# Side-chain recognition between a minibinder and HsaB

The target was HsaB, the reductase subunit of a bacterial flavin-dependent monooxygenase.

Target sequence: MSIATDPKTFRRVLGHYPTGVCVITAMQADGKPVGLTAGTFTSVSLDPPLVAFFPDRSSTSWPKIREAGHFCVNVLAEHQEPVCRAFASKAEDKFAGIPYRLSGKGRPILEDIVAWIDCDLYAVHEAGDHFIVLGEVHALDVEQPHKPLLFFQGGFGQFSPLLPAAG

Starting binder sequence: SEEDERAKAAEKEALFAWFEYTAEKLLKRLAQAIEDGDKEEAEKTQKLIEGLIKNVKDRLKEIETFEESGETPAEYDYRIVFLN

This is the structural model for those sequences.
Amino acid sequence: MSIATDPKTFRRVLGHYPTGVCVITAMQADGKPVGLTAGTFTSVSLDPPLVAFFPDRSSTSWPKIREAGHFCVNVLAEHQEPVCRAFASKAEDKFAGIPYRLSGKGRPILEDIVAWIDCDLYAVHEAGDHFIVLGEVHALDVEQPHKPLLFFQGGFGQFSPLLPAAG
Amino acid sequence: SEEDERAKAAEKEALFAWFEYTAEKLLKRLAQAIEDGDKEEAEKTQKLIEGLIKNVKDRLKEIETFEESGETPAEYDYRIVFLN
């Protein structure tokens, strides 16, 4: 195995690229919500309006989201590390103690988040041990003027602007 | 190790802050639902409070057993990118 393909080196180097943290939610046909934590999220296109996330092939939540045919992206706030961990866990009910409202199309929007992006499933592509999942955005908004939860070098952090707003 | 104990302490602090914030909000919501006579909202909110307490207890147990936490195969997309 070359140094470039070593998983430990791969994760260490890529951990120097900071990300936000999102929870991808959907409503199943039986009325039970489902969600998974995603740190790999990006805008893709303005026309049509597309976004993407990259679930692991082994995810037990992704097949349920795929069957639902839609999802909402929930951008987590700086105080929501426990929410991130809940949706990354093996818990039977990941929504236990985590309040949410429904979007106009009935998708879960977690409370106290920064922003949400409500999507219909656009396309799914295979990408090694992950999928590339594209969503077509039909509604989005800023929920709360909170600072985002950040992830950098294996740790959670807060956004600190280079030019303070009050100064 | 000292680094491990600092990480556990920081995670507990974040957990308790989130718990206090969320519990206060849900308790106010419960009180309002009771005042409004909204039995469905009161029952839903009570279940959320019970779930919150269970969530915190389970997470505290995971933090105390640090070596075993965070290894959920079903959610590896997060772990592959974040855990470096």
């Amino acid at each position: 195995m070359s140094i470039a393909t070593d998983p430990k080196t791969f994760r260490r180097v890529l951990g120097h690229y900071p990300t936000g943290v999102c929870v991808i939610t959907a409503m199943q046909a039986d009325g039970k919500p489902v969600g998974l934590t995603a740190g790999t999220f990006t805008s893709v296109s303005l026309d049509p309006p597309l976004v993407a996330f990259f679930p692991d092939r082994s995810s037990t939540s992704w097949p349920k989201i795929r069957e639902a045919g839609h999802f909402c992206v929930n951008v987590l706030a700086e105080h929501q590390e426990p929410v991130c961990r809940a949706f990354a866990s093996k818990a039977e009910d990941k929504f236990a103690g985590i309040p949410y409202r429904l979007s106009g199309k009935g998708r879960p929007i977690l409370e106290d988040i920064v922003a949400w992006i409500d999507c219909d499933l656009y396309a799914v592509h295979e990408a090694g041990d992950h999928f590339i999942v594209l969503g077509e955005v039909h509604a989005l908004d800023v929920e709360q003027p909170h600072k985002p939860l950040l992830f950098f070098q294996g740790g959670f952090g807060q956004f600190s602007p280079l030019l303070p707003a009050a100064g | 190790s000292e680094e491990d104990e600092r990480a556990k302490a920081a995670e507990k602090e974040a957990l308790f802050a989130w718990f206090e914030y969320t519990a206060e909000k849900l308790l106010k919501r419960l009180a309002q639902a009771i005042e409004d006579g909204d039995k469905e909202e009161a029952e839903k909110t009570q279940k959320l409070i019970e779930g919150l307490i269970k969530n915190v207890k389970d997470r505290l147990k995971e933090i105390e057993t640090f070596e075993e936490s965070g290894e959920t195969p079903a959610e590896y997309d997060y772990r592959i990118v974040f855990l470096n």

All structures and binding effects described here were computed, and none is an experimental finding.

## Variant 1

Binder leucine 48 was changed to tyrosine and asparagine 55 to leucine. Leu48 had rested on target Gly97 and Pro99, while Asn55 hydrogen-bonded to the target's Ala96 backbone. Predicted affinity showed no real departure from the starting design, which was retained.

Both new side chains reached target Ile98 in a shifted pose. Added packing may have offset the hydrogen bonds lost at binder positions 55 and 21.

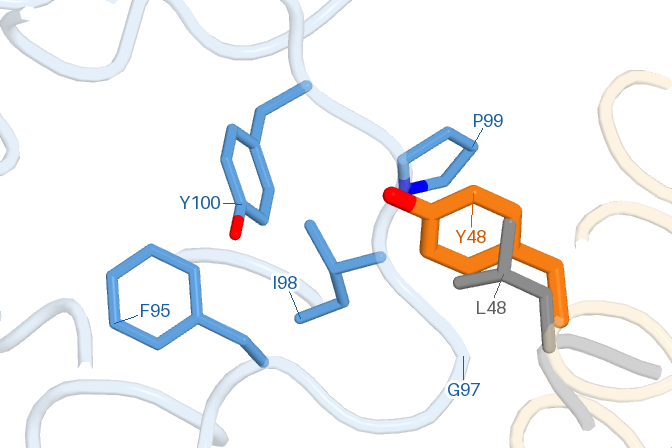
Leucine 48 (gray, old) to tyrosine (orange, new), beside target Gly97, Ile98 and Pro99 (blue). The close-ups each come from a single predicted structure, whose polar contacts are dashed; the description keeps to bonds found in a majority of the models.

## Variant 2

Binder tryptophan 18 and glutamate 75 were both changed to isoleucine. Trp18 had covered target Pro82, Val83 and Ile98; Glu75 had no regular partner. For predicted binding, the pair was severely detrimental and was discarded.

No reliable pose emerged. Isoleucine was probably too small to replace the indole on this hydrophobic patch, although neither swap was tested alone.

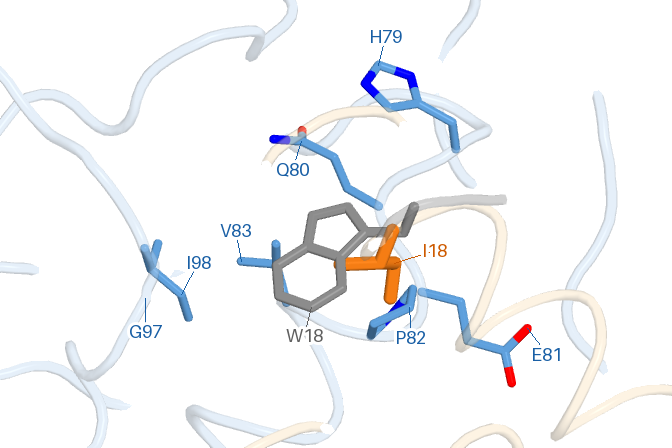
Tryptophan 18 to isoleucine, overlaid on the earlier pose near target Pro82, Val83 and Ile98.

## Variant 3

Binder arginine 29, salt-bridged to target Glu111, was changed to histidine. The change sharply decreased predicted affinity and was rejected.

His29 found no lasting contact, and the pose moved. Shorter and mostly uncharged, histidine presumably could not sustain the ion pair.

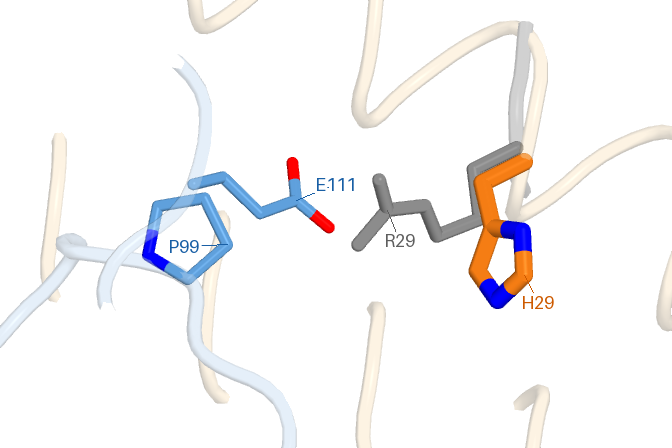
Arginine 29 to histidine, near target Pro99 and Glu111.

## Variant 4

The binder swaps were tyrosine 21 to alanine and leucine 48 to isoleucine. Tyr21 had packed against and hydrogen-bonded to target Asp112, while Leu48 lay on target Gly97 and Pro99. The pair was a predicted loser for binding and was dropped.

The pose shifted, with Ala21 disengaged and Ile48 keeping only Gly97. Either loss could explain the decline.

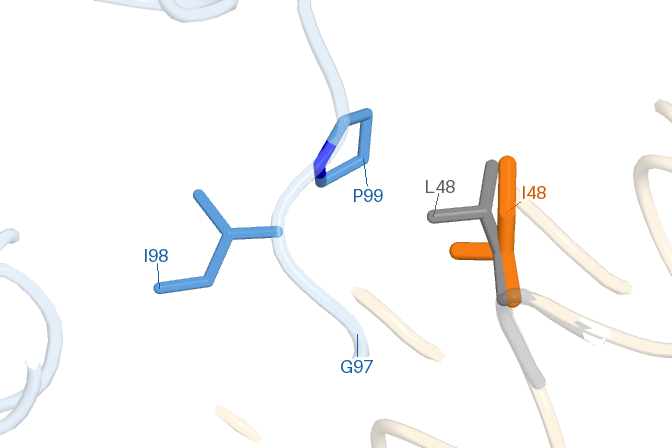
Leucine 48 to isoleucine, beside target Gly97, Ile98 and Pro99.

## Variant 5

Binder leucine 48, on target Gly97 and Pro99, was changed to phenylalanine, and the unengaged alanine 74 to glycine. The combination was unfavorable for modelled binding and was not kept.

In an altered pose, Phe48 added target Ile98 and Tyr100, and Gly74 grazed target Arg85. These gains did not explain the result, though glycine may have destabilized the third helix.

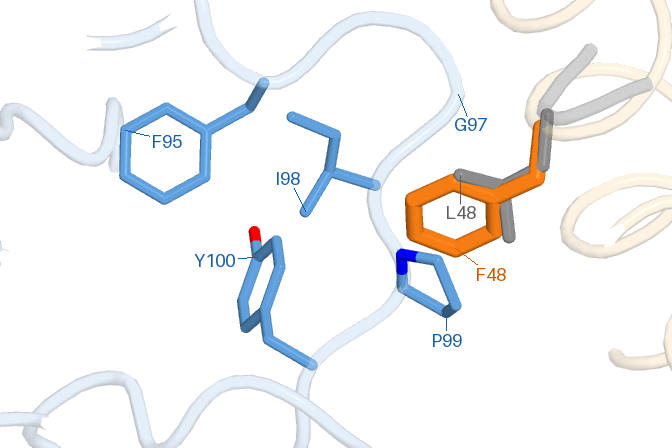
Leucine 48 to phenylalanine, with target Gly97 through Tyr100.

## Variant 6

Binder lysine 25 was changed to arginine and aspartate 77 to tryptophan. Lys25 had salt-bridged target Glu111 and Asp112; Asp77 had no consistent contact. Predicted affinity declined from the best design so far, and both swaps were dropped.

Arg25 preserved both bridges, and Trp77 lay against target Arg85, Phe151 and Phe156. However, the binder moved, separating its Leu15 from target Pro82 and its Leu48 from target Gly97, perhaps to accommodate the indole.

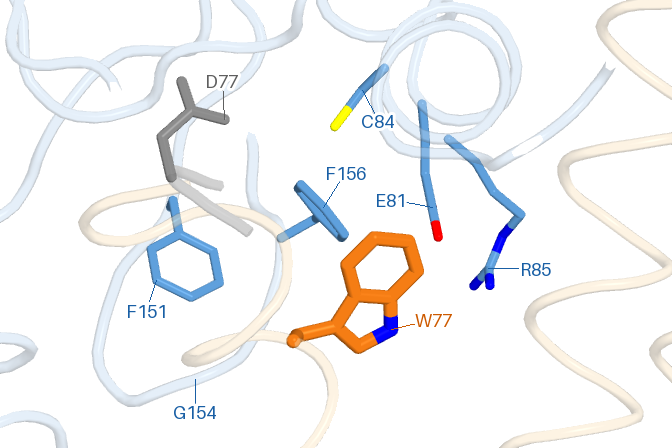
Aspartate 77 to tryptophan near target Arg85, Phe151 and Phe156, with the old binder overlaid on the new pose.

## Variant 7

Binder leucine 15, which touched target Pro82, was changed to phenylalanine, and asparagine 55, hydrogen-bonded to the target's Ala96 backbone, to aspartate. For computed binding, the swaps were highly detrimental and were abandoned.

The binder could not be placed with confidence. Phenylalanine may have crowded Pro82, or aspartate may have failed because its side chain cannot donate a hydrogen bond.

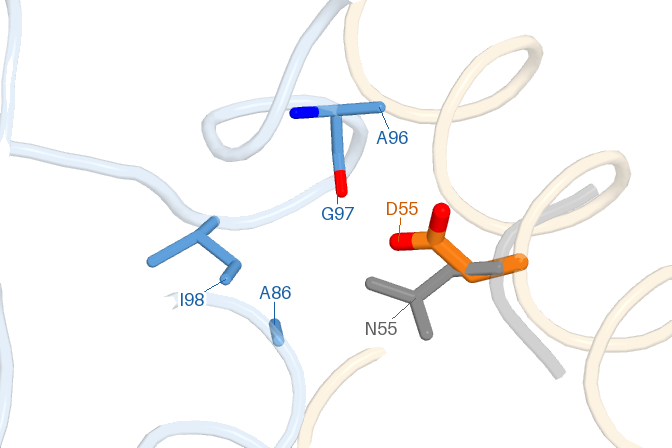
Asparagine 55 to aspartate, overlaid on the earlier pose near target Ala96 and Ile98.

## Variant 8

Binder tyrosine 76, which had no persistent target contact, was changed to arginine. This increased predicted affinity, giving a new best design so far.

Arg76 sat near target Arg85, ordinarily a repulsive arrangement. Yet the pose shifted, and binder Glu75 and Asp77 formed salt bridges with target Lys8 and Arg85, respectively. The benefit was therefore probably indirect.

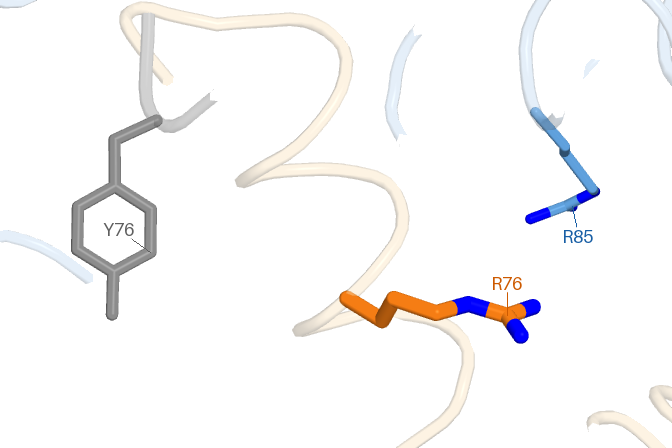
Tyrosine 76 to arginine near target Arg85, with the old binder overlaid on the new pose.

## Variant 9

Binder tyrosine 78 was changed to lysine and arginine 79 to glutamine. Both had touched target Arg11; Tyr78 also contacted target Arg12, Gly15, Phe151 and Gln153 and hydrogen-bonded to the Gly154 backbone. The pair lost on predicted binding and was set aside.

Lys78 only brushed Arg11 and Gly154, Gln79 made a backbone hydrogen bond to Arg11, and binder Glu75 left target Lys8. A flexible lysine was likely a poor substitute for the broad ring.

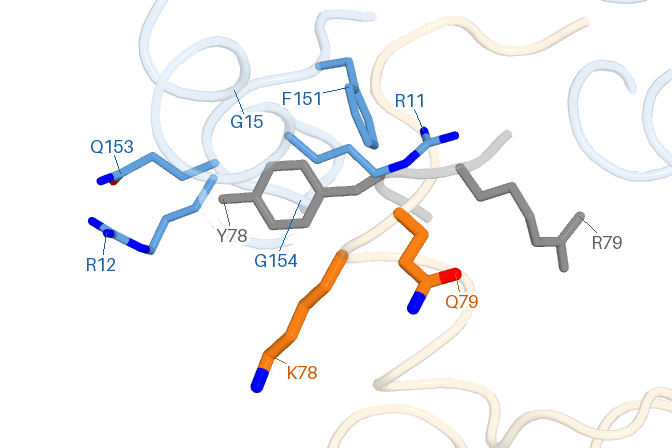
Tyrosine 78 to lysine and arginine 79 to glutamine, among target Arg11, Phe151 and Gly154.

## Variant 10

Binder glutamate 41, which lacked a target partner, was changed to lysine. The swap was neutral for predicted binding and was not adopted.

Lys41 was equally unengaged, although contacts near the binder's C-terminus changed. The site was probably too remote for its charge to matter.

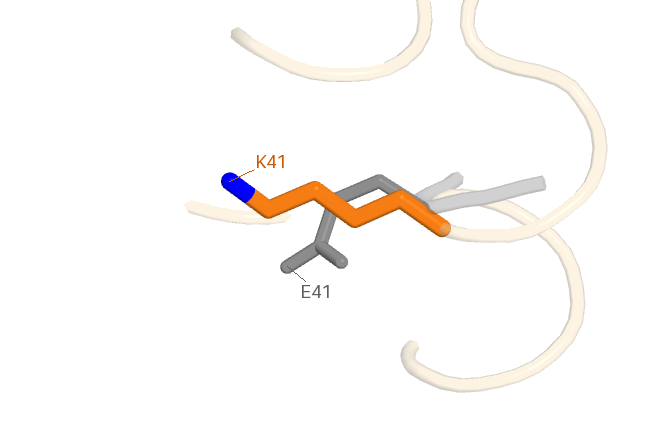
Glutamate 41 to lysine, with no target residue close enough to draw.

## Variant 11

Binder tryptophan 18 was changed to leucine and glutamate 75 to glutamine. Trp18 had spanned target Pro82, Val83 and Ile98, and Glu75 had paired with target Lys8. Predicted affinity fell far below the best design so far, which stood.

Again no dependable pose emerged. This second aliphatic replacement suggested a need for the large ring, but position 75 had changed both times.

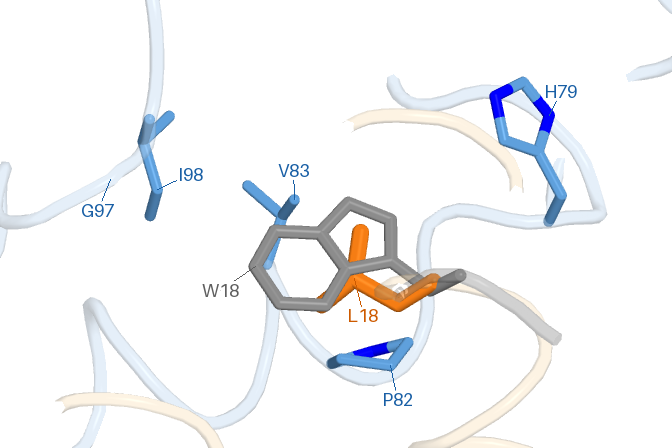
Tryptophan 18 to leucine, overlaid on the earlier pose near target Pro82, Val83 and Ile98.

## Variant 12

Binder leucine 26, which skimmed target Pro99, was changed to methionine, and glutamate 75, the partner of target Lys8, to tyrosine. For predicted binding, this was strongly detrimental, and neither swap survived.

Met26 settled against Pro99, but Tyr75 disengaged, and binder Leu48 and Asp77 lost packing. The missing salt bridge may have helped position the third helix.

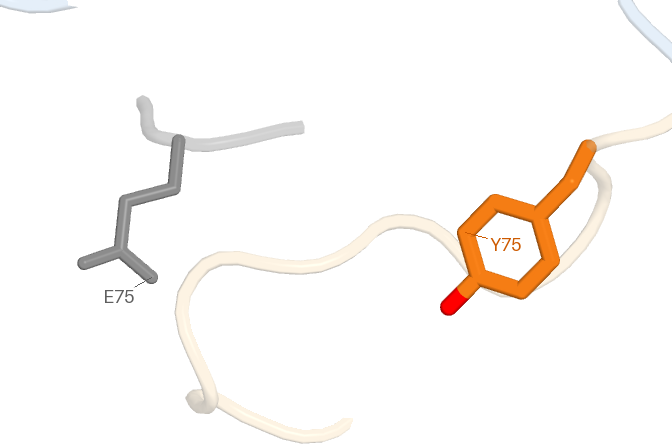
Glutamate 75 to tyrosine, with the old binder overlaid on the new pose and no target residue nearby.

## Variant 13

Binder aspartate 77 was changed to tryptophan and valine 81 to glutamate. Both had contacted target Phe151 and Phe156; Asp77 also salt-bridged target Arg85, and Val81 shared a backbone hydrogen bond with target Gly39. The changes decreased modelled affinity and were rejected.

Trp77 packed against target Cys84, Arg85 and both phenylalanines without the salt bridge, while Glu81 merely grazed target Ala88. A carboxylate probably suited valine's nonpolar site poorly, though tryptophan may also have contributed.

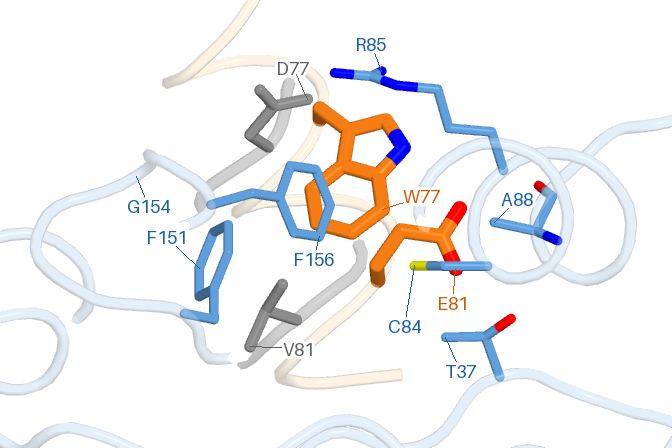
Aspartate 77 to tryptophan and valine 81 to glutamate, near target Arg85, Ala88, Phe151 and Phe156.

## Variant 14

Binder aspartate 77 and leucine 83 were both changed to asparagine. Asp77 had engaged target Arg85, Phe151 and Phe156; Leu83 had leaned on target His130, its backbone hydrogen-bonding to that residue and target Arg11. The pair was a predicted winner for binding and was carried forward.

Asn77 kept the aromatic contacts and hydrogen-bonded to Arg85 and the target's Gly154 backbone. Asn83 retained the backbone bond to His130. A neutral amide may be easier to bury beside phenylalanines than a carboxylate, although neither swap was isolated.

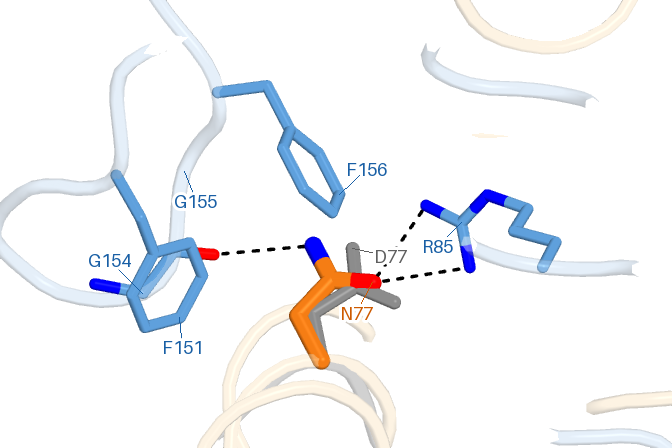
Aspartate 77 to asparagine, among target Arg85, Phe151, Gly154 and Phe156.

## Variant 15

Binder glutamate 75, paired with target Lys8, was changed to phenylalanine, and tyrosine 78, nestled among target Arg11, Arg12, Phe151 and Gly154, to alanine. This was unfavorable for predicted binding and was discarded.

Phe75 lay against Lys8 and Arg11, while Ala78 reached only Arg11. The new packing apparently could not replace the salt bridge and the tyrosine's contacts.

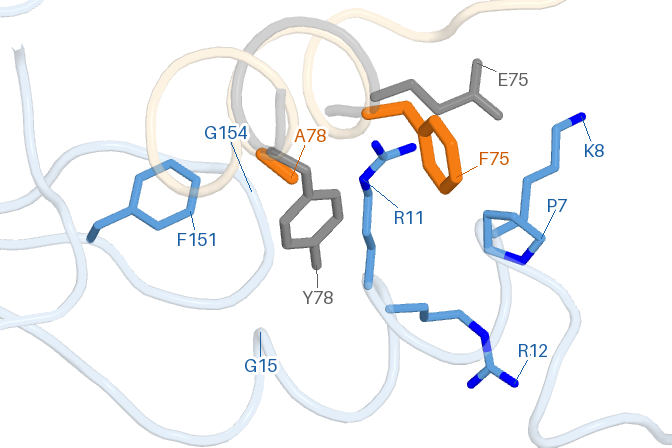
Tyrosine 78 to alanine and glutamate 75 to phenylalanine, near target Lys8, Arg11 and Phe151.

## Variant 16

Binder tyrosine 21 was changed to arginine and arginine 59 to glutamine. Tyr21 had touched target His79 and hydrogen-bonded to target Asp112; Arg59 had rested on target Ala86. Predicted affinity improved over the best design so far, and both swaps were kept.

Arg21 packed against and hydrogen-bonded to His79, while Gln59 met target Pro82 and bonded to its backbone. Either new bond may have helped, as might removing a positive charge near target Arg85.

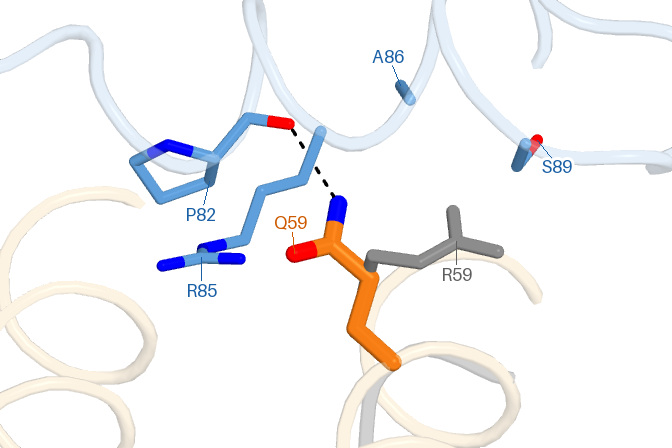
Arginine 59 to glutamine, beside target Pro82, Arg85 and Ala86.

## Variant 17

Binder leucine 15, lying against target Pro82, was changed to valine. For computed binding, the swap was neutral, and leucine stayed.

The shorter Val15 scarcely reached Pro82, suggesting that close packing here contributed little.

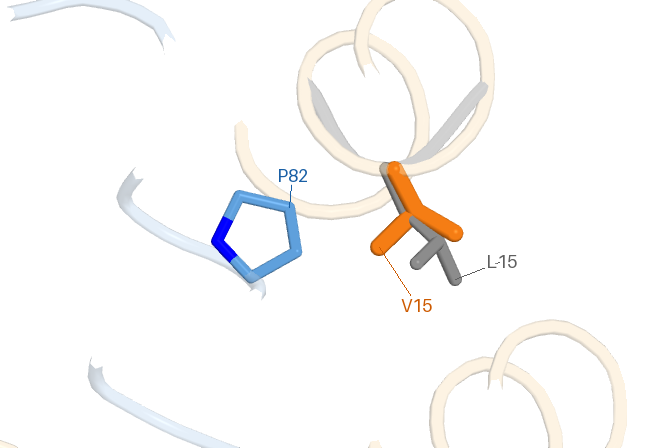
Leucine 15 to valine, beside target Pro82.

## Variant 18

Binder alanine 14 was changed to serine and leucine 52 to isoleucine. Ala14 had lightly touched target Glu81 and Pro82, as Leu52 had target Ala96 and Gly97. The changes left predicted affinity essentially unaltered and were not adopted.

Ser14 hydrogen-bonded to Glu81, and Ile52 rested on Gly97. Binder Arg21 gained a salt bridge to target Asp112 while binder Lys25 lost its bridge to target Glu111, so gains and losses may have cancelled.

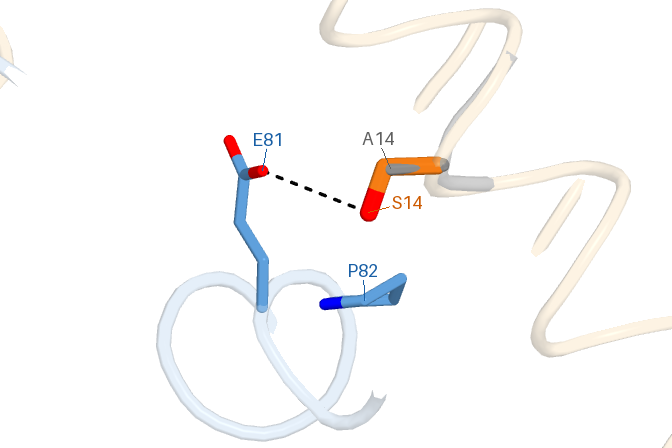
Alanine 14 to serine, beside target Glu81 and Pro82.

## What HsaB wants from a binder

The best design overall was variant 16, predicted to bind far better than the start. It carried Arg21, Gln59, Arg76, Asn77 and Asn83, and its interface was modelled with confidence.

Final binder sequence: SEEDERAKAAEKEALFAWFERTAEKLLKRLAQAIEDGDKEEAEKTQKLIEGLIKNVKDQLKEIETFEESGETPAERNYRIVFNN

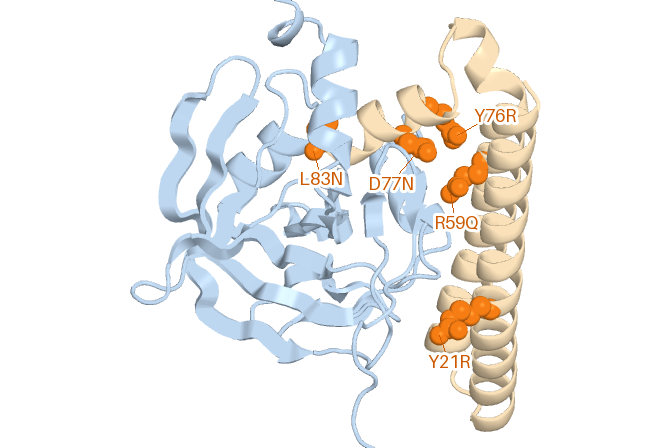
The final complex, with the target pale blue, the binder pale orange and side chains differing from the start as orange spheres.

Along the binder's first two helices, the predictions favored a large aromatic at 18 over target Pro82, Val83 and Ile98, and long cations at 25 and 29 facing the target's acidic Glu111 and Asp112 patch. Leucine sufficed at 48, and hydrogen-bonding side chains suited 21, 55 and 59.

On the third helix, they favored glutamate at 75 for target Lys8, arginine at 76, apparently for its effect on the pose, and a small amide at 77. Binder Tyr78, Val81 and Phe82 supplied aromatic and nonpolar packing around target Phe151, while the terminal asparagines added hydrogen bonds.

The predictions argued most directly against histidine at binder position 29. On the less certain evidence of paired swaps, they also discouraged shrinking Trp18, removing the charge at 75 or the ring at 78, and placing tryptophan at 77 or glutamate at 81.